Binding an acidic surface on a streptococcal replication initiator protein

An acidic protein surface poses a chemical problem: its carboxylates and exposed backbone are comfortable in water, and a binder must compensate for the water it displaces. Our target, a replication initiator A N-terminal domain-containing protein from Streptococcus, presents such a surface, with aspartates and glutamates among hydrophobic side chains. The binder is an antibody Fv. All structures here are predicted, and every binding outcome is computed from them rather than measured.

Target sequence: MDYDNENYLIPKILLQDDFYSSLSAKDILVYAVLKDRQIEALEKGWIDTDGSIYLNFKLIELAKMFSCSRTTMIDVMQRLEEVNLIERERVDVFYGYSLPYKTYINEV

Starting Fv: VH: QVQLVQSGAEVKKPGASVKVSCKAFGYVDDNHGVHWVRQAPGQGLEWVGWILPAAGITNYAQKFQGRVTMTRDTSISTAYMELSRLRSDDTAVYYCARREFNVKGLDIWGQGTMVTVSS VL: DIQMTQSPSSVSASVGDRVTIACRASESVSTDLNWYQQRPGKAPQLLIYAASTLQSGVPSRFSGSGSGTDFTLTINSLQPEDFATYYCQQTYKNPWTFGGGTKLEIK

Structure prediction before any mutation:
């Protein structure tokens, strides 16, 4: 049984430090879900040239998990990025495809 | 803030091995690589490789393949670099470095460890 | 391996001058290029990443530009603390490689 799939961990500082005061409860929970997905990303070999684990995911699927619109999740991701909890790098794509991001998760 | 503190200077003879430690203080993210970079006296920077602490996965520059081993002890937030079959041209300051906030940038550096190889 | 060539290897300049340092890659590195400053006896410090993005806390007199194979670091209105050695570094693929360095000396 995989113990890692039983809990999401939320750093207490996100609720304690004024730096993070712009984050809603949903923002914080999305961050916790993204942190947890690093385990799957490692298993998939999603490691950049600096030895950093990155995530690949469709934003619409994350929005569906939280029962919100894609537009709402765009705003969540922007707020997380504004406080440096995530960083995103656009991956080159061919014409006609979505422009995916590599998403890096930072510790608090 | 994260700080990286390295072990002290080493003097070695050719053919020996050296193991340099890099201990992290503060909150440390095991999902980003710990890099090793060396600098011979009066010379430029040379990338040695990285270790990903979460899994112990390593990536070494080909020049060091077969002579370098990078390891990690997660219980004490410490990374190690061991270099074997030392030569005089391995004399250098060895730095550990990592990212905290930048994509593909090394924004946190240890103080460096001087390794001198002389007969 | 991607070779990184810096020029000039050294430059003498005065406080207040504008200094430009070039870095060339032997093949395209897209925008995956960093600049570091190293003062004597100290570890390197990140100045610029992704070719043009200033690291937090770096003065705005520093700027980076370029993509592909040709990159430039510019220091506007040189200050006394800017006399150091500067390195470019590609992060496009392993092994990561550095330029040979450019030593900036007071005139």
């Amino acid at each position: 049984m995989d113990y890692d799939n039983e809990n999401y961990l939320i750093p207490k500082i996100l609720l304690q430090d004024d730096f993070y005061s712009s984050l809603s409860a949903k923002d914080i929970l999305v961050y916790a879900v993204l942190k947890d997905r690093q385990i799957e990303a490692l298993e998939k070999g999603w490691i950049d040239t600096d030895g950093s684990i990155y995530l690949n995911f469709k934003l619409i699927e994350l929005a569906k998990m939280f029962s919100c619109s894609r537009t709402t999740m765009i705003d969540v991701m922007q707020r997380l990025e504004e406080v440096n909890l995530i960083e995103r790098e656009r991956v080159d794509v061919f014409y006609g495809y979505s422009l995916p991001y590599k998403t890096y998760i930072n510790e608090v | 803030q994260v700080q990286l503190v390295q072990s002290g200077a080493e003097v070695k003879k050719p053919g020996a091995s050296v193991k340099v430690s890099c201990k992290a203080f503060g909150y440390v993210d095991d999902n980003h690589g710990v890099h090793w970079v060396r600098q011979a006296p009066g010379q430029g920077l040379e990338w040695v490789g990285w270790i990903l602490p979460a899994a112990g996965i390593t990536n070494y520059a080909q020049k060091f393949q077969g002579r370098v081993t990078m390891t990690r002890d997660t219980s004490i937030s410490t990374a190690y670099m061991e270099l074997s079959r030392l030569r005089s041209d391995d004399t250098a300051v060895y730095y550990c470095a990592r990212r905290e906030f930048n994509v593909k940038g090394l924004d946190i550096w240890g103080q460096g460890t001087m390794v001198t190889v002389s007969s | 391996d991607i070779q990184m060539t810096q020029s000039p290897s050294s430059v003498s300049a005065s406080v207040g001058d504008r200094v430009t340092i070039a870095c060339r890659a032997s093949e395209s590195v897209s925008t995956d290029l960093n600049w570091y400053q190293q003062r004597p006896g100290k570890a390197p410090q990140l100045l610029i990443y992704a070719a043009s993005t200033l690291q937090s806390g770096v003065p705005s007199r520093f700027s980076g530009s370029g993509s592909g194979t040709d990159f430039t670091l510019t220091i506007n209105s040189l200050q006394p603390e800017d006399f150091a050695t500067y390195y470019c570094q590609q992060t496009y693929k392993n092994p990561w490689t550095f330029g040979g360095g450019t030593k900036l000396e007071i005139k």

Heavy and light chain residues carry the prefixes H: and L:, and target residues carry none. Numbering is sequential along each chain. Each candidate is made from the running best, initially the starting Fv, and its edits carry forward only if it improves on that design.

Candidate 1 combines Y to F at position H:27 with H to D at position H:32. The tyrosine rests against E107 and the histidine against S52, each hydrogen bonding to its partner. My guess from the prediction is that the pair greatly weakens binding. No reliable bound arrangement emerges. Losing the hydroxyl or bringing an acid to an acidic surface could be responsible, but the effects are not separated.

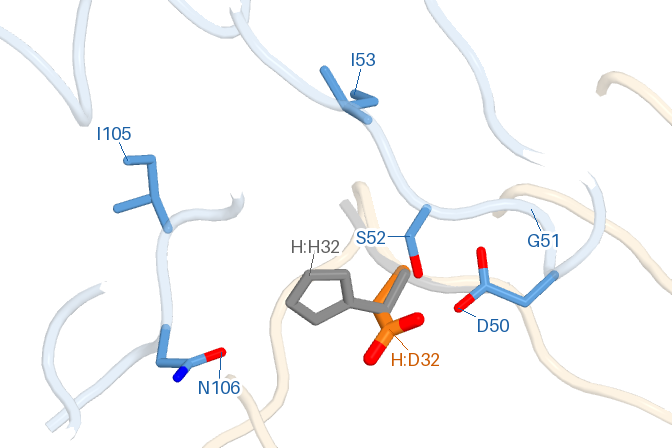
H to D at position H:32 is overlaid on the earlier pose near G51, S52 and N106, with the old side chain gray, the new one orange and target residues blue. Here and below, any dashes link polar atoms that lie close in one sampled model; a bond that most other predictions lack is treated as absent in the text.

Candidate 2 changes G to I at position H:33, in CDR-H1, where the glycine makes a backbone-to-backbone hydrogen bond with G51. Due to this edit, the predicted interaction is severely undermined. The antibody cannot be placed with confidence. Backbones this close probably leave no room for a branched side chain.

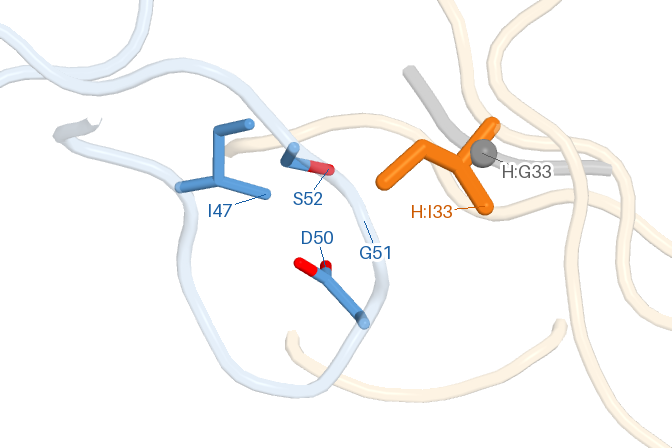
G to I at position H:33 is overlaid on the earlier pose near D50, G51 and S52.

Candidate 3 changes D to K at position H:29, where the aspartate lies against the similarly charged E107. Given this edit, the variant is expected to surpass the running best in binding the target, and it takes over. The lysine only grazes N106. Elsewhere, H:N31 and L:N94 gain hydrogen bonds to the target backbone, while H:K104 loses its hold on D48 and D50. Relief of charge repulsion is the likely benefit.

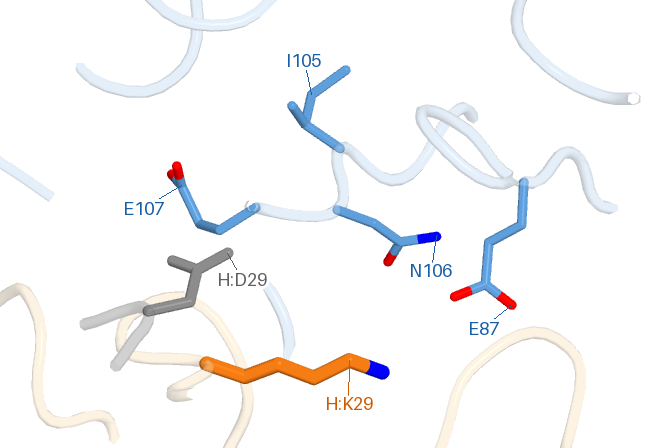
D to K at position H:29 is shown with N106 and E107.

Candidate 4 combines G to K at position H:33 with H to R at position H:35. The glycine bonds to G51, while the histidine lies against D50 and bonds to its backbone. My reading of the prediction is that binding weakens sharply. No trustworthy complex results. Positive charge suits this surface in principle, but these long side chains probably crowd the target loop.

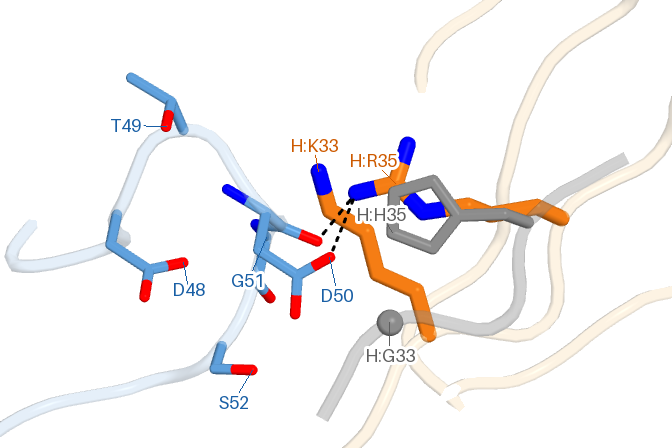
G to K at position H:33 and H to R at position H:35 are shown with D50 and G51.

Candidate 5 changes N to D at position H:102, in CDR-H3. The asparagine hydrogen bonds to N84 and rests on E87, to which its backbone also bonds. Due to this edit, the modelled interaction is undermined. The backbone bond survives, but the N84 bond goes, and the new carboxylate probably repels nearby E87.

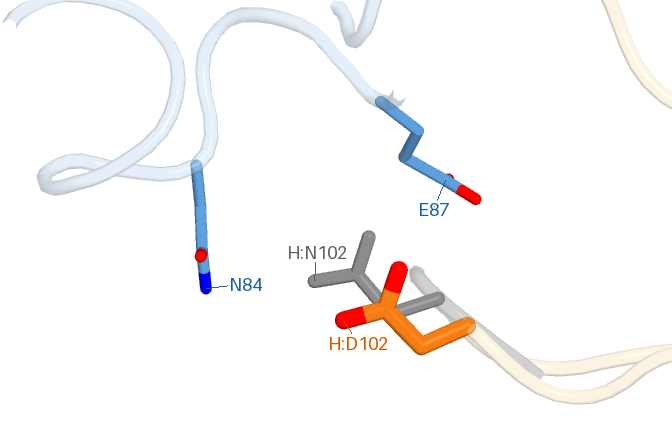
N to D at position H:102 is shown with N84 and E87.

Candidate 6 changes G to H at position H:33, the backbone partner of G51. Given this edit, the variant is expected to fall far short of the running best. Its placement is uncertain, plausibly because an imidazole ring cannot fit against the loop.

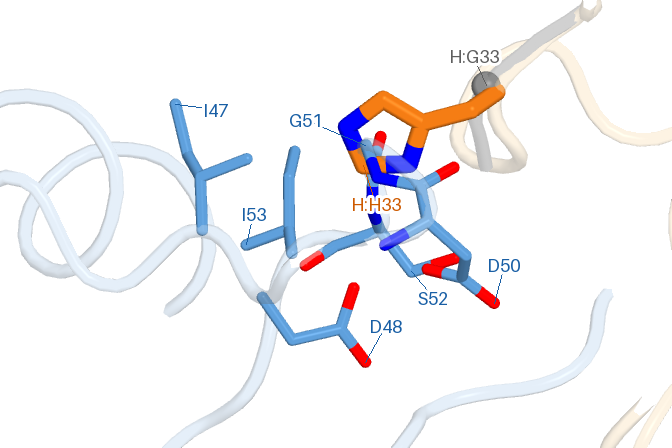
G to H at position H:33 is overlaid on the earlier pose near D50, G51 and S52.

Candidate 7 combines Y to M at position L:92 with K to V at position L:93. Both original CDR-L3 residues only brush T49. My guess from the prediction is that the pair strengthens binding, and both edits carry forward. The new side chains also just brush T49, and H:F101 loses contact with N84. These contacts do not explain the gain, and neither edit can be credited alone.

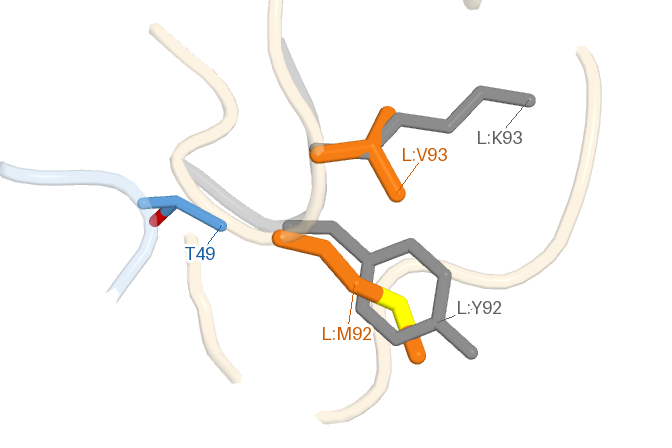
Y to M at position L:92 and K to V at position L:93 are shown with T49.

Candidate 8 changes G to Y at position H:33, where glycine pairs with the G51 backbone. Due to this edit, the computed interaction is badly undermined. No dependable pose is found, and the bulky ring presumably holds the backbones apart.

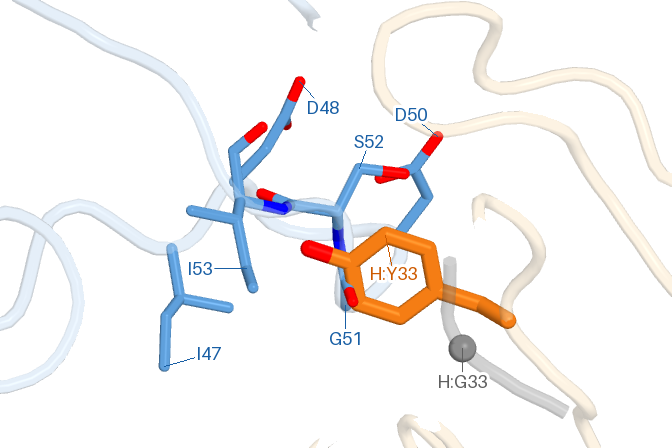
G to Y at position H:33 is overlaid on the earlier pose near I47, G51 and I53.

Candidate 9 changes F to Y at position H:101, where phenylalanine leans on N106. Given this edit, the variant is expected to roughly equal the running best, so phenylalanine stays. Tyrosine keeps that contact, reaches E107 and hydrogen bonds to its backbone. The new bond may only repay the cost of taking the hydroxyl out of water.

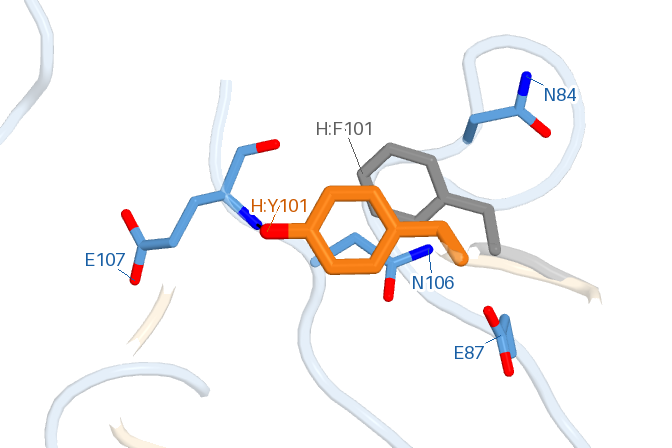
F to Y at position H:101 is shown with N106 and E107.

Candidate 10 combines N to G at position H:102 with W to Y at position L:96. The asparagine engages N84 and E87. The tryptophan covers T49 and D50 and hydrogen bonds to both the backbone and side chain of T49. My reading of the prediction is that binding becomes much weaker. Glycine keeps only the backbone bond to E87, tyrosine loses D50 and the T49 side-chain bond, and L:N94 lets go of T49. Either edit could contribute.

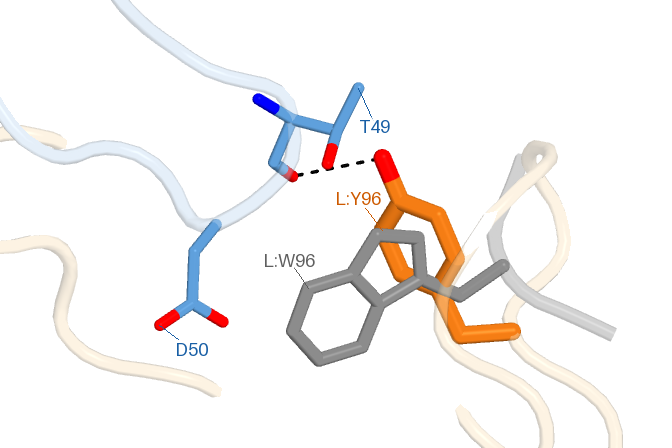
W to Y at position L:96 is shown with T49 and D50.

Candidate 11 changes G to D at position H:33, whose backbone bonds to G51. Due to this edit, the predicted interaction is severely undermined. The complex has no reliable geometry. Crowding is again the likely cause, perhaps compounded by repulsion from D50.

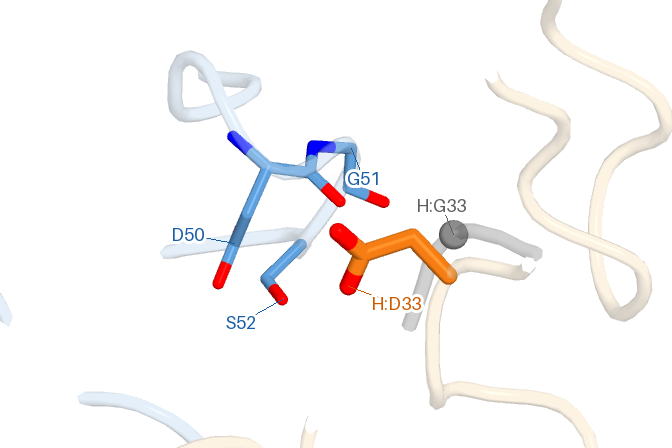
G to D at position H:33 is overlaid on the earlier pose near D50, G51 and S52.

Candidate 12 changes L to M at position H:52, in CDR-H2, where leucine nestles against I47 and I53. Given this edit, the variant is expected to bind about as well as the running best, and leucine stays. Methionine retains only I53, and H:N102 loses its N84 bond, while H:G33 and H:H35 gain bonds to D50. Gains and losses appear to cancel.

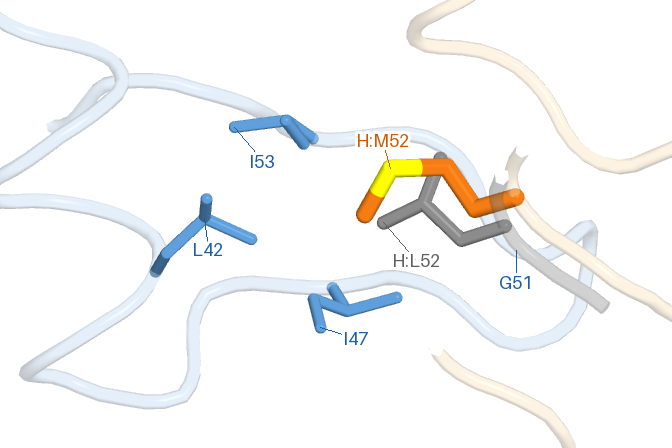
L to M at position H:52 is shown with I47 and I53.

Candidate 13 combines I to Y at position H:57 with K to N at position H:104. The isoleucine touches I47, and the lysine forms a salt bridge with E89. My guess from the prediction is that the pair weakens binding. Tyrosine still touches I47, but asparagine hardly reaches E89, which now lies near the acidic L:D32. Lost charge compensation is plausible, though neither edit is tested alone.

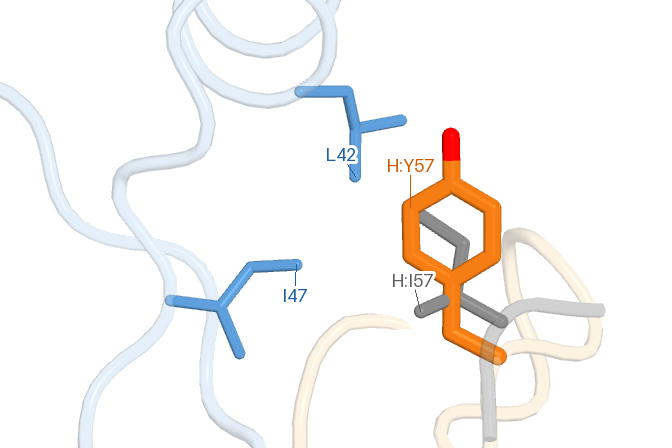
I to Y at position H:57 is shown with L42 and I47.

Candidate 14 changes W to F at position L:96, where tryptophan bonds to T49 and covers T49 and D50. Due to this edit, the modelled interaction is greatly undermined. Phenylalanine touches T49 without hydrogen bonding, L:N94 loses T49, and H:R99 loses its salt bridge to D50. Taken with the tyrosine variant, this suggests that both the indole's shape and its hydrogen bonding matter.

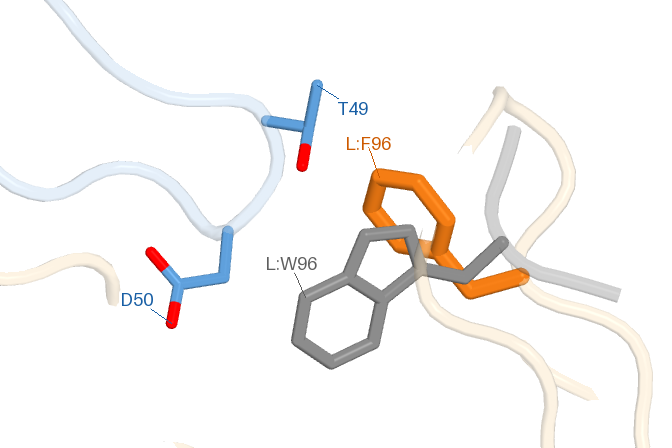
W to F at position L:96 is shown with T49 and D50.

Candidate 15 changes G to F at position H:33, where glycine meets the G51 backbone. Given this edit, the variant is expected to bind far less well than the running best. No convincing pose emerges. Aliphatic, aromatic and charged replacements fare alike, which points to a lack of space or a backbone shape that needs glycine.

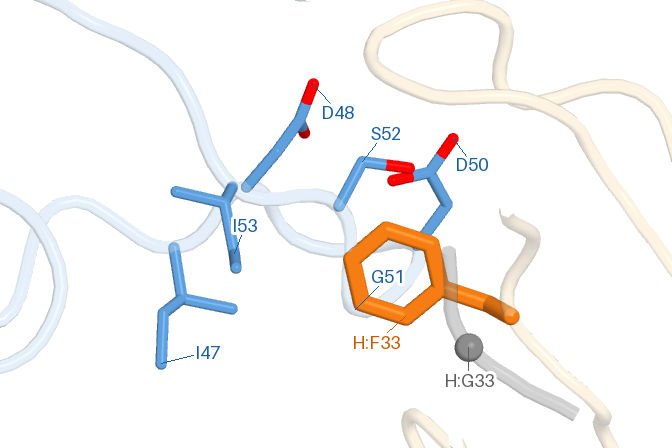
G to F at position H:33 is overlaid on the earlier pose near I47, G51 and I53.

Candidate 16 changes H to L at position H:32, where histidine touches and hydrogen bonds to S52. My reading of the prediction is that binding strengthens greatly, and this becomes the running best. Leucine only skims G51 and S52, while H:K29 gains a hydrogen bond to N106. The contacts hardly explain so large a gain. Perhaps a nonpolar residue lets CDR-H1 settle better, which would also fit the aspartate result in candidate 1.

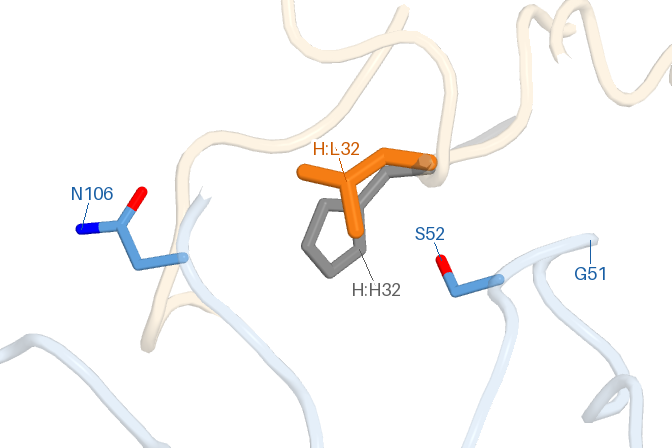
H to L at position H:32 is shown with G51, S52 and N106.

Candidate 17 combines A to L at position H:54 with R to N at position H:99. The alanine scarcely reaches I53, while the arginine forms salt bridges with D50 and E87. Due to these edits, the computed interaction is heavily undermined. Leucine now rests on I53, but asparagine offers only a hydrogen bond to D50, and H:F101 and H:N102 lose contacts. The missing salt bridges are a likely cause.

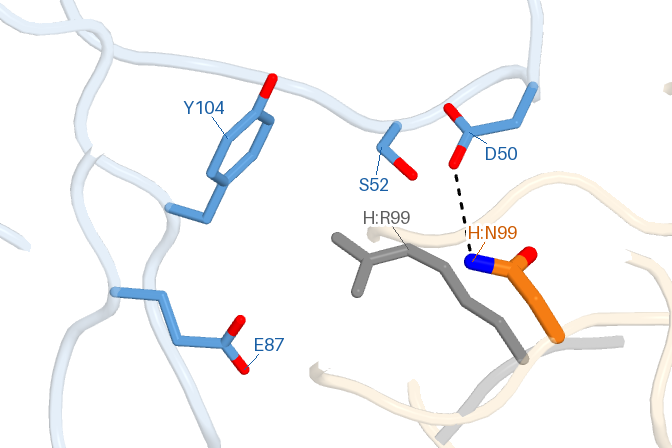
R to N at position H:99 is shown with D50 and E87.

Candidate 18 changes only R to N at position H:99, replacing the arginine that spans D50 and E87. Given this edit, the variant is expected to fall far short of the running best. Asparagine touches and bonds to D50, but H:F101 leaves I86 and I105, and a new salt bridge from H:K29 to E87 does not compensate. This edit alone suffices for a large loss, probably because a short, neutral amide cannot serve both acids.

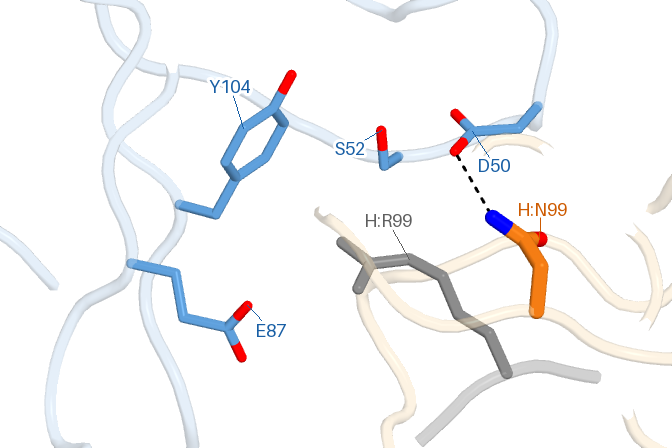
R to N at position H:99 is shown with D50, S52, E87 and Y104.

The overall best is candidate 16, which carries H:K29, H:L32, L:M92 and L:V93. Its interface is modelled with confidence, and it is predicted to bind far better than the start.

Final Fv: VH: QVQLVQSGAEVKKPGASVKVSCKAFGYVKDNLGVHWVRQAPGQGLEWVGWILPAAGITNYAQKFQGRVTMTRDTSISTAYMELSRLRSDDTAVYYCARREFNVKGLDIWGQGTMVTVSS VL: DIQMTQSPSSVSASVGDRVTIACRASESVSTDLNWYQQRPGKAPQLLIYAASTLQSGVPSRFSGSGSGTDFTLTINSLQPEDFATYYCQQTMVNPWTFGGGTKLEIK

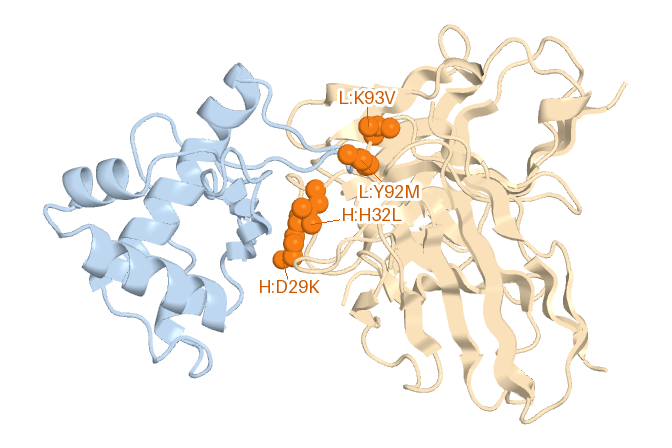
The whole final complex is shown with the target pale blue, the binder pale orange and the side chains that differ from the start as orange spheres.

The predictions favor a binder that fits closely around the target loop from I47 to I53. That means glycine at H:33 against G51 and tryptophan at L:96 against T49 and D50. H:H35 and H:W50 also contact this loop, though neither is tested alone, and either leucine or methionine serves at H:52. For the acids, the predictions favor arginine at H:99 between D50 and E87, lysine over aspartate at H:29 near E107, neutral asparagine at H:102 and, less certainly, lysine at H:104 near E89. They also prefer leucine at H:32 and the methionine and valine pair at L:92 and L:93, and accept phenylalanine or tyrosine at H:101. They argue against adding a side chain at H:33, shrinking the ring at L:96, removing the charge at H:99, or placing a carboxylate beside the target's own.